The target is an acyl carrier protein from Burkholderiales: MSNKERYDQVFEKCFSVQPGVLDEKFVYNCIPAWDSVGHMGLIAALEEEFDIMMDTEDIIEFGSYTVGIEKLKKYGVDISA

The starting antibody Fv, numbered sequentially along each chain, is: VH: DVQLQESGPSLVKPSQTLSLTCSVTGDSITSDHWSWIRKFPGNRLEYMGFVTRSGFAFYNPSLKSRISITRDTSKNQYYLDLNSVTTEDTATYYCANYMGTYWGQGTLVTVSA VL: DIVLTQSPATLSVTPGNSVSLSCRASQSVGSELHWYQQKSHESPRLLIKYASERVSGIPSRFSGSGSGTDFTLSINSVETEDFGMYFCQQRQLISITFGGGTKLEIK

Predicted complex (target, then binder):
Amino acid sequence: MSNKERYDQVFEKCFSVQPGVLDEKFVYNCIPAWDSVGHMGLIAALEEEFDIMMDTEDIIEFGSYTVGIEKLKKYGVDISA
Amino acid sequence: DVQLQESGPSLVKPSQTLSLTCSVTGDSITSDHWSWIRKFPGNRLEYMGFVTRSGFAFYNPSLKSRISITRDTSKNQYYLDLNSVTTEDTATYYCANYMGTYWGQGTLVTVSA
Amino acid sequence: DIVLTQSPATLSVTPGNSVSLSCRASQSVGSELHWYQQKSHESPRLLIKYASERVSGIPSRFSGSGSGTDFTLSINSVETEDFGMYFCQQRQLISITFGGGTKLEIK
């Protein structure tokens, strides 16, 4: 699977959503499931999927689906590839 | 020398929106995360939420349907909006940075008809 | 939600004596526990961060200990300026809560 497919599947599983909603409008609190608990669940799932450990500031600043794509570059994960 | 100062009304009527401003001097608000905290009569503190360096906001779940924290980087200010207030929202409101090393002096807001 | 329970609610002490203030978390917070002091008519003041790390400028008579769920703030040889409220706070990234506070007052 591509990194984008892996990234999208993490979001789909964590929030029970379809790929079509995953765009620049998919942000923290846009659905009830993405609250503080859902946020930490998302981070943990991404860390496990890509075998990374995100810095505190990157976790706090992970405010949207598209911001997350940029954050993962720091950890050697290129989602657009 | 970072300084924070709260400003806004001291009296708000029930069902209205409580709106406060925190003015930050001595640093850019894009250099930190910035919080709102309130102290109720009886000395209980409640962490209300914060806005991140990039402008995203996280809220206390108990307030999530009523609260908005925003900022204006050109004015170096950030804001609290608390909707549909009741007398239970009477408190001293503080702005502070995320780590709690800088605090404003606090502003008492009374919610009363 | 992580609940922080502080005890005792009020602690009366004669200046010069030492005291310990307790904070218990409803679940483990690791070392993400911080202590604040608030005197009458003042804003909260951070004393201890990360359970045991004293903030610059805080007198050495203040110290913190503990991890997980049980935390203690110790004040050796209490001085008259130490009277006021003491709060613990947990801060695990986007999850932040305060304890109910302990009032330290003159005996």

All structures and outcomes here are computed rather than measured, with each swap's effect inferred from a prediction of the complex.

## Heavy-chain T52H

The first variant carries heavy-chain T52H and ranks far worse than the starting design, which remains the baseline. Heavy-chain Thr52, in CDR-H2, rests against target Ile60 and hydrogen-bonds to target Glu61. With histidine, the model cannot place the antibody reliably. The ring may be too bulky for a space that holds a short hydroxyl side chain.

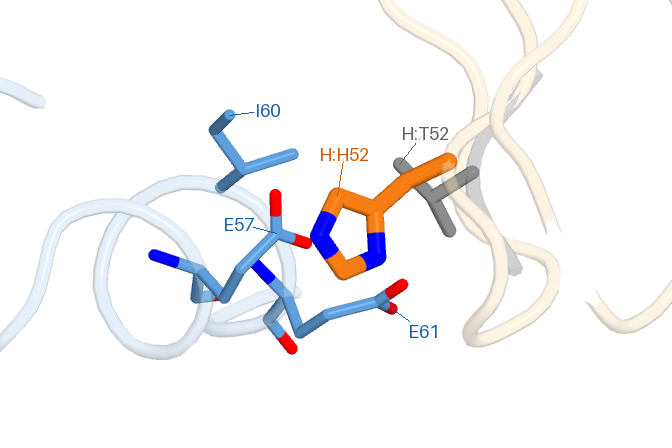
Heavy-chain T52H laid onto the earlier pose near target Glu57, Ile60 and Glu61, with the old side chain gray, the new one orange and target residues blue. The close-ups each come from a single predicted structure, whose polar contacts are dashed; the text counts only contacts that most of the models share.

## Heavy-chain F50W and Y98F

Combining heavy-chain F50W and Y98F puts the design far behind in the prediction. Phe50 in CDR-H2 and Tyr98 in CDR-H3 both press on target Ile60, and the variant has no dependable pose. One swap enlarges a ring and the other removes a hydroxyl, so either could disturb the fit.

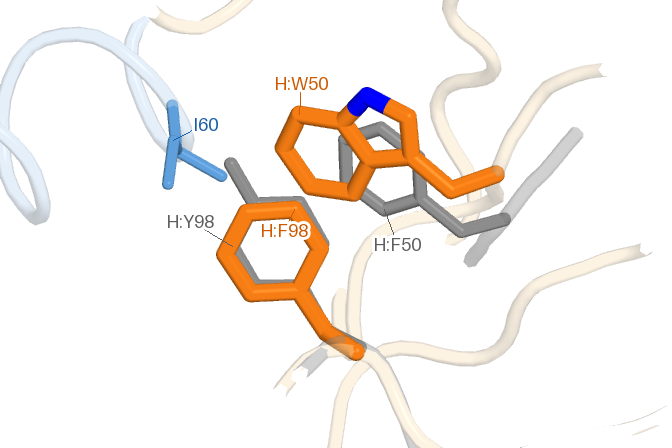
Heavy-chain F50W and Y98F with target Ile60.

## Heavy-chain I29V and H33F

With heavy-chain I29V and H33F, both in CDR-H1, the design ranks far worse. Ile29 makes no consistent target contact, whereas His33 hydrogen-bonds to target Glu57 and lies against Ile60 and Glu61. Phenylalanine cannot supply that bond, a possible reason why no reliable pose emerges, though I29V could also unsettle the loop.

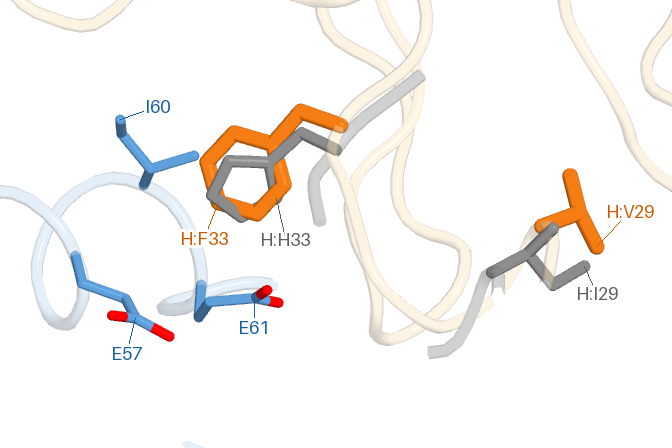
Heavy-chain H33F and I29V with target Glu57, Ile60 and Glu61.

## Heavy-chain H33F and light-chain I94V

Pairing heavy-chain H33F with light-chain I94V also comes out far behind. Light-chain Ile94, in CDR-L3, touches target Ser36 and His39, and valine shortens its reach. The pose is again uncertain. Suspicion falls on the shared H33F, but neither pairing isolates it.

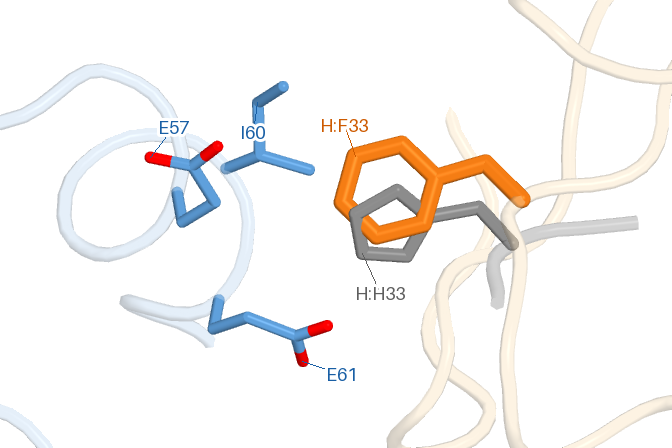
Heavy-chain H33F with target Glu57, Ile60 and Glu61.

## Heavy-chain F56T

Heavy-chain F56T ranks worse than the baseline. The CDR-H2 phenylalanine covers target Gly63 and Val67, and with threonine the model finds no trustworthy placement. Glycine has no side chain, leaving backbone that a flat ring can lie against, and a small polar residue probably cannot replace that coverage.

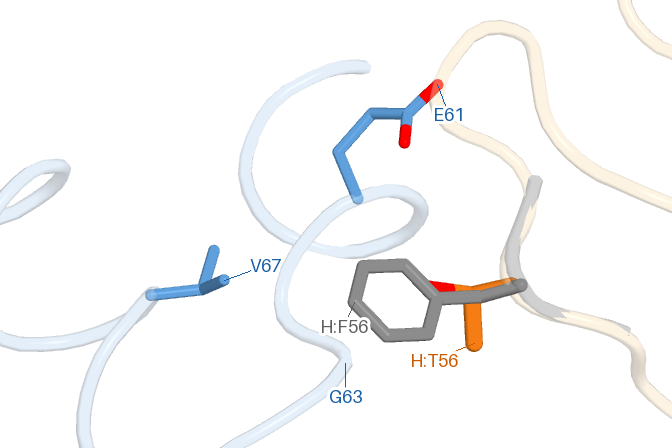
Heavy-chain F56T laid onto the earlier pose near target Glu61, Gly63 and Val67.

## Light-chain L93Y

Light-chain L93Y comes out ahead in the prediction and becomes the baseline. Leu93 in CDR-L3 touches target Met40, Thr56, Ile59 and Ile60, while tyrosine keeps only Thr56 and Ile59. Heavy-chain His33 also stops packing against target Glu61. These contacts do not explain the gain, although a broad ring may suit this largely nonpolar helical surface.

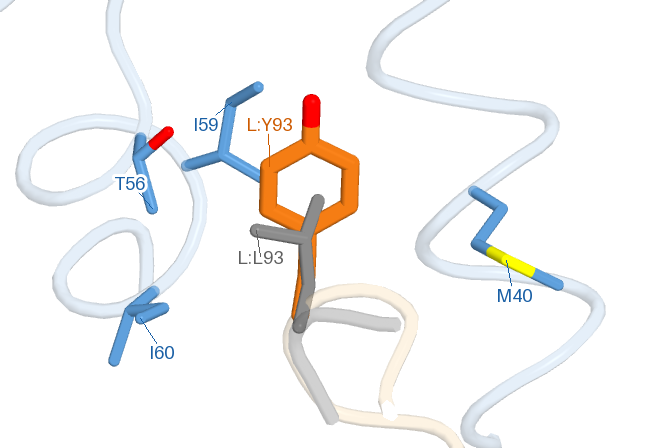
Light-chain L93Y with target Met40, Thr56, Ile59 and Ile60.

## Heavy-chain F58H and light-chain Q92K

Heavy-chain F58H together with light-chain Q92K ranks about level, so the baseline stays. In CDR-H2, Phe58 lies against target Tyr28, His39 and Ile60. Histidine keeps the Tyr28 contact and trades the other packing for a hydrogen bond to the Ile60 backbone. In CDR-L3, Gln92 only grazes target Met40, and lysine makes no lasting contact. The new bond may offset the lost packing, but the two swaps could also mask each other.

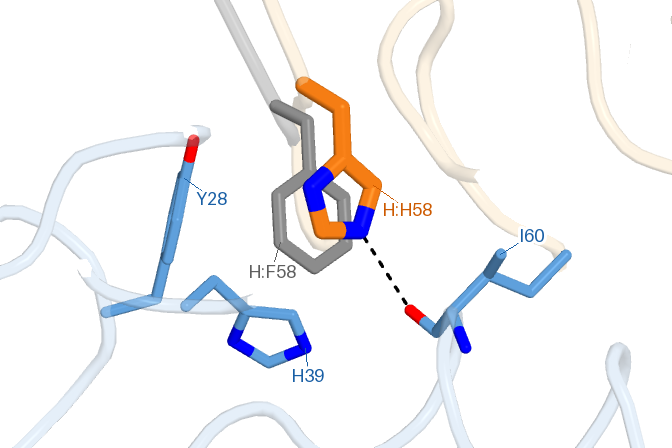
Heavy-chain F58H with target Tyr28, His39 and Ile60.

## Light-chain Q92G and Y93F

The variant with light-chain Q92G and Y93F ranks far better, and both swaps are carried forward. Gly92 has no regular target contact. Phe93 keeps target Ile59, leaves Thr56 and picks up His39, Met40 and Ile60.

The pose also shifts. Heavy-chain Ala57 and Tyr59 form backbone hydrogen bonds to target Tyr28 and Ser36 respectively, and heavy-chain Phe58 reaches Ser36. Meanwhile, target Glu61 loses its hydrogen bond and packing with heavy-chain Thr52, and its backbone hydrogen bond with heavy-chain Arg53. Glycine may free the loop, and a ring without a hydroxyl may settle more easily among nonpolar residues, but the credit belongs to the pair.

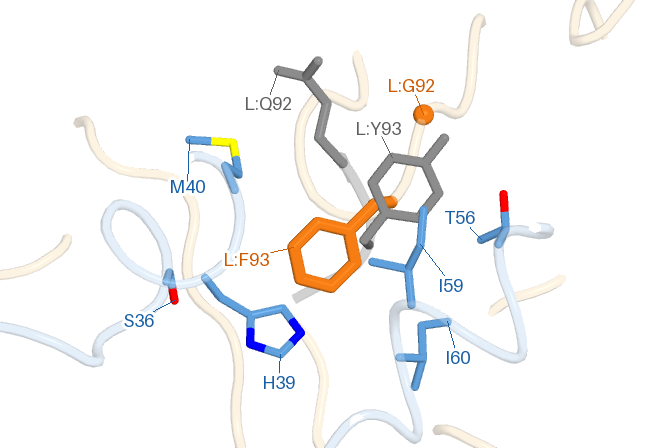
Light-chain Y93F and Q92G with target Ser36, His39, Met40, Thr56, Ile59 and Ile60.

## Heavy-chain T52I

Heavy-chain T52I falls far behind the new baseline. Thr52 now packs only against target Ile60, so a hydrophobic replacement looks reasonable, yet isoleucine yields no reliable pose. As with histidine, the likely trouble is extra bulk in a tight space.

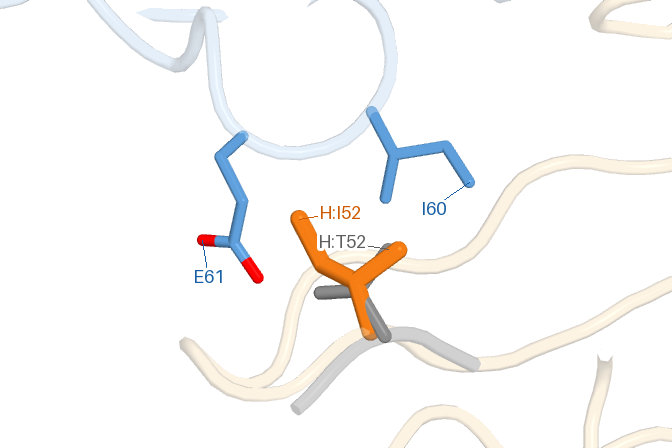
Heavy-chain T52I with target Ile60 and Glu61.

## Heavy-chain T52S

With heavy-chain T52S, the design comes out ahead and takes over as the baseline. Serine keeps the hydroxyl but lacks threonine's methyl group, and it only brushes target Ile60 and Glu61. Heavy-chain Phe58 also loses its contact with target Ser36. Added contact therefore cannot explain the gain. Relief of crowding is plausible and fits the results for histidine and isoleucine.

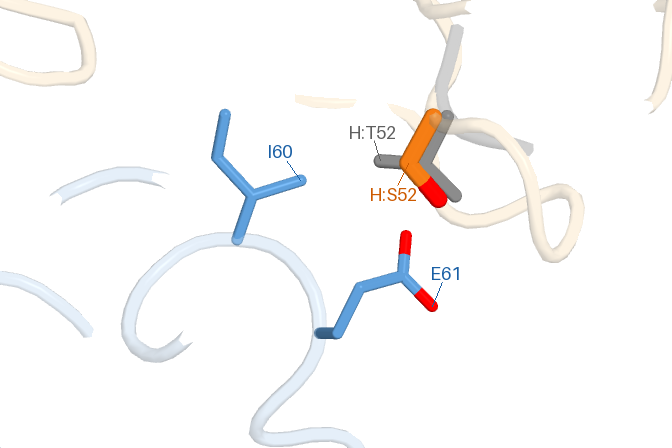
Heavy-chain T52S with target Ile60 and Glu61.

## Heavy-chain A57T and light-chain F93L

Making heavy-chain A57T alongside light-chain F93L ranks far worse. In the baseline, heavy-chain Ala57 hydrogen-bonds through its backbone to target Tyr28, and light-chain Phe93 spans target His39, Met40, Ile59 and Ile60. The variant cannot be placed with confidence. Branched threonine might distort that backbone, or leucine might fill the ring's space poorly.

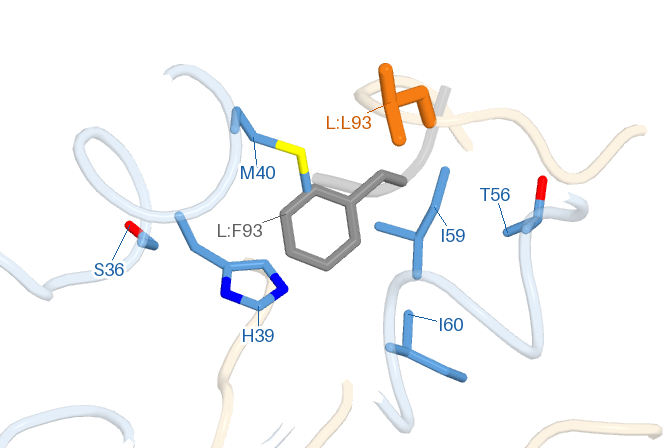
Light-chain F93L with target Ser36, His39, Met40, Thr56, Ile59 and Ile60.

## Heavy-chain S52D and Y98L

Heavy-chain S52D with Y98L ends up far behind in the prediction. Aspartate would bring a negative charge close to target Glu61, which serine lightly touches. Leucine removes the CDR-H3 ring that lies against target Thr56 and Ile60. No dependable pose remains, and repulsion, lost packing or both could be responsible.

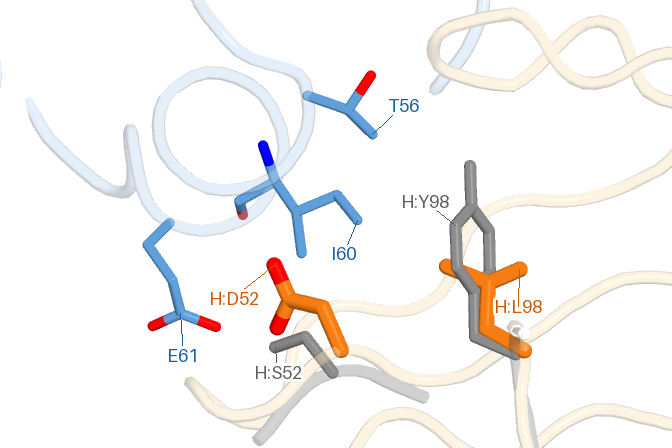
Heavy-chain Y98L and S52D laid onto the earlier pose near target Thr56, Ile60 and Glu61.

## Light-chain F93W

Light-chain F93W leaves the ranking essentially unchanged, and phenylalanine is kept. Tryptophan retains target His39, Met40 and Ile59 while exchanging Ile60 for Thr56. This patch seems to have room for a larger aromatic group, with no evident reward for the extra size.

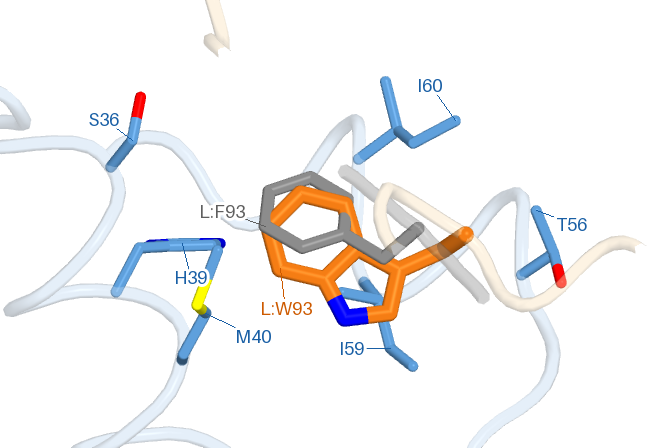
Light-chain F93W with target Ser36, His39, Met40, Thr56, Ile59 and Ile60.

## Heavy-chain R53E

Reversing a charge with heavy-chain R53E ranks worse. Arg53 in CDR-H2 forms a salt bridge with target Glu57, whereas glutamate puts a negative charge near both Glu57 and Glu61. Exchanging attraction for repulsion at this acidic stretch of helix probably accounts for the drop.

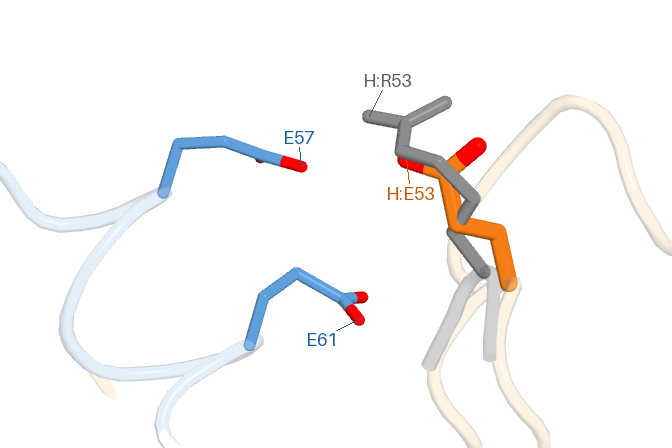
Heavy-chain R53E with target Glu57 and Glu61.

## Heavy-chain H33F

On its own, heavy-chain H33F comes out far behind the baseline. Histidine hydrogen-bonds to target Glu57 and touches Ile60. Phenylalanine packs against Glu57, Ile60 and Glu61, and heavy-chain Arg53 regains its backbone hydrogen bond to Glu61, but the bond from position 33 is gone. The Glu57 carboxylate appears to need a polar partner more than extra packing, which may also help explain both earlier H33F pairings.

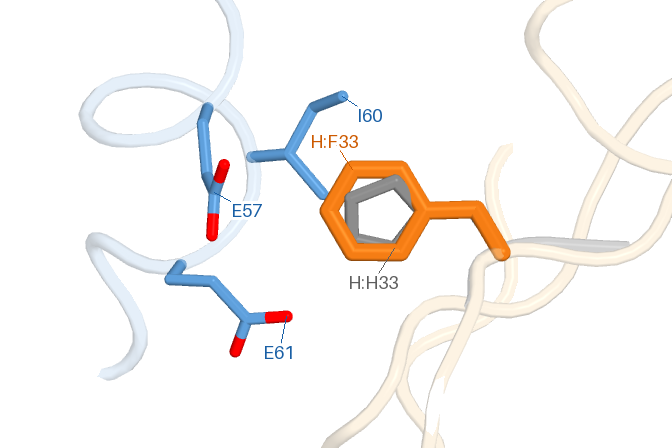
Heavy-chain H33F with target Glu57, Ile60 and Glu61.

## Heavy-chain F58P and Y98G

The heavy-chain pair F58P and Y98G ranks far worse. Phe58 ordinarily meets target Tyr28, His39 and Ile60, and Tyr98 meets target Thr56 and Ile60. With both rings gone, the pose is unresolved. Proline also restricts the backbone and glycine loosens it, so altered loop shapes may compound the lost packing.

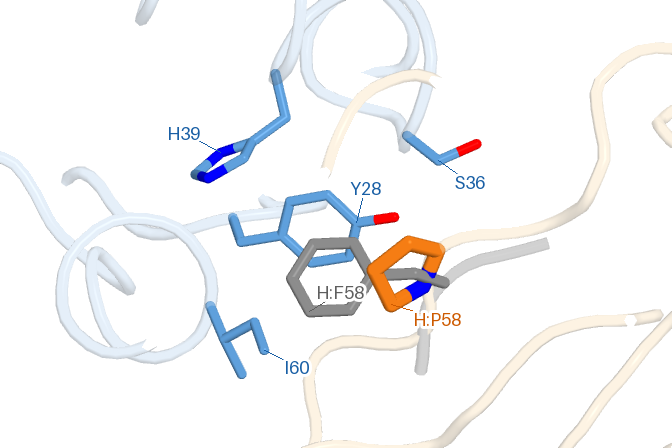
Heavy-chain F58P with target Tyr28, Ser36, His39 and Ile60.

## Heavy-chain S52T and light-chain F93V

Heavy-chain S52T combined with light-chain F93V lands far behind in the prediction. Heavy-chain Thr52 packs against target Ile60 again. Light-chain Val93 keeps target Met40, Ile59 and Ile60 but exchanges His39 for Thr56, and light-chain Ile94 gains target Ser36. Threonine has already ranked below serine, and valine's smaller surface may deepen the loss, though this swap is not tested alone.

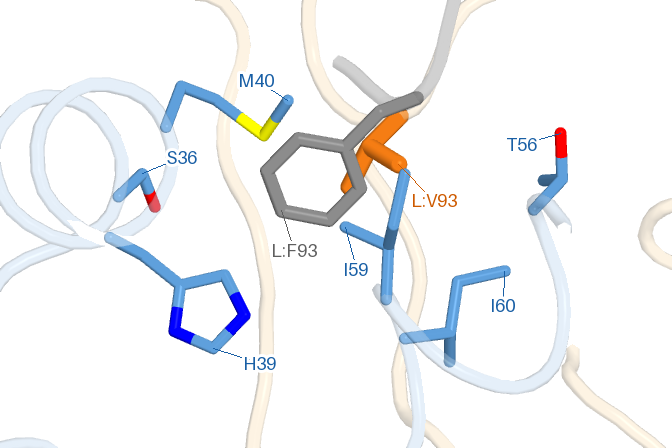
Light-chain F93V with target Ser36, His39, Met40, Thr56, Ile59 and Ile60.

## The best design and what the target favors

The best design carries heavy-chain T52S and light-chain Q92G and L93F. It ranks far better than the start, and its interface is predicted with confidence.

Its sequence is: VH: DVQLQESGPSLVKPSQTLSLTCSVTGDSITSDHWSWIRKFPGNRLEYMGFVSRSGFAFYNPSLKSRISITRDTSKNQYYLDLNSVTTEDTATYYCANYMGTYWGQGTLVTVSA VL: DIVLTQSPATLSVTPGNSVSLSCRASQSVGSELHWYQQKSHESPRLLIKYASERVSGIPSRFSGSGSGTDFTLSINSVETEDFGMYFCQQRGFISITFGGGTKLEIK

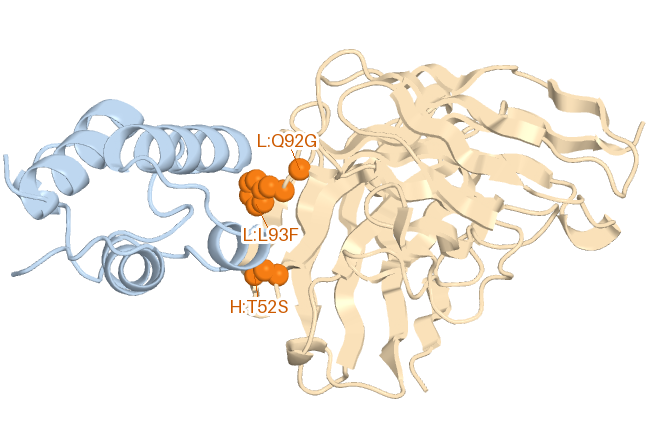
The whole final complex, with the target pale blue, the binder pale orange and side chains that differ from the start as orange spheres.

The predictions favor a cluster of rings around target Ile60, supplied by heavy-chain His33, Phe50, Phe58 and Tyr98 and light-chain Phe93. Light-chain position 93 also covers target His39, Met40 and Ile59, and an aromatic side chain suits it, with tryptophan about as good as phenylalanine. The best design pairs that ring with light-chain Gly92, while light-chain Ile94 adds packing on Met40. Heavy-chain position 56 prefers phenylalanine to threonine, and its ring ends up against target Tyr28 and Gly63.

The target's acidic residues call for hydrogen-bond donors and positive charge. Heavy-chain His33 and Arg53 engage Glu57, and heavy-chain Ser54 bonds to Glu61. Close by, heavy-chain position 52 does best with a small serine. The modelled interface extends through backbone hydrogen bonds from heavy-chain Ala57 and Tyr59 to target Tyr28 and Ser36. Two heavy-chain framework residues, neither tested by a swap, also take part: Pro61 rests on target Val37, and Lys64 forms a salt bridge with target Asp35.

The predictions argue against bulk at heavy-chain position 52, a nonpolar ring in place of heavy-chain His33, and negative charge facing target Glu57 and Glu61. They also discourage replacing the rings around target Ile60 with nonaromatic side chains, although most of that evidence comes from paired swaps.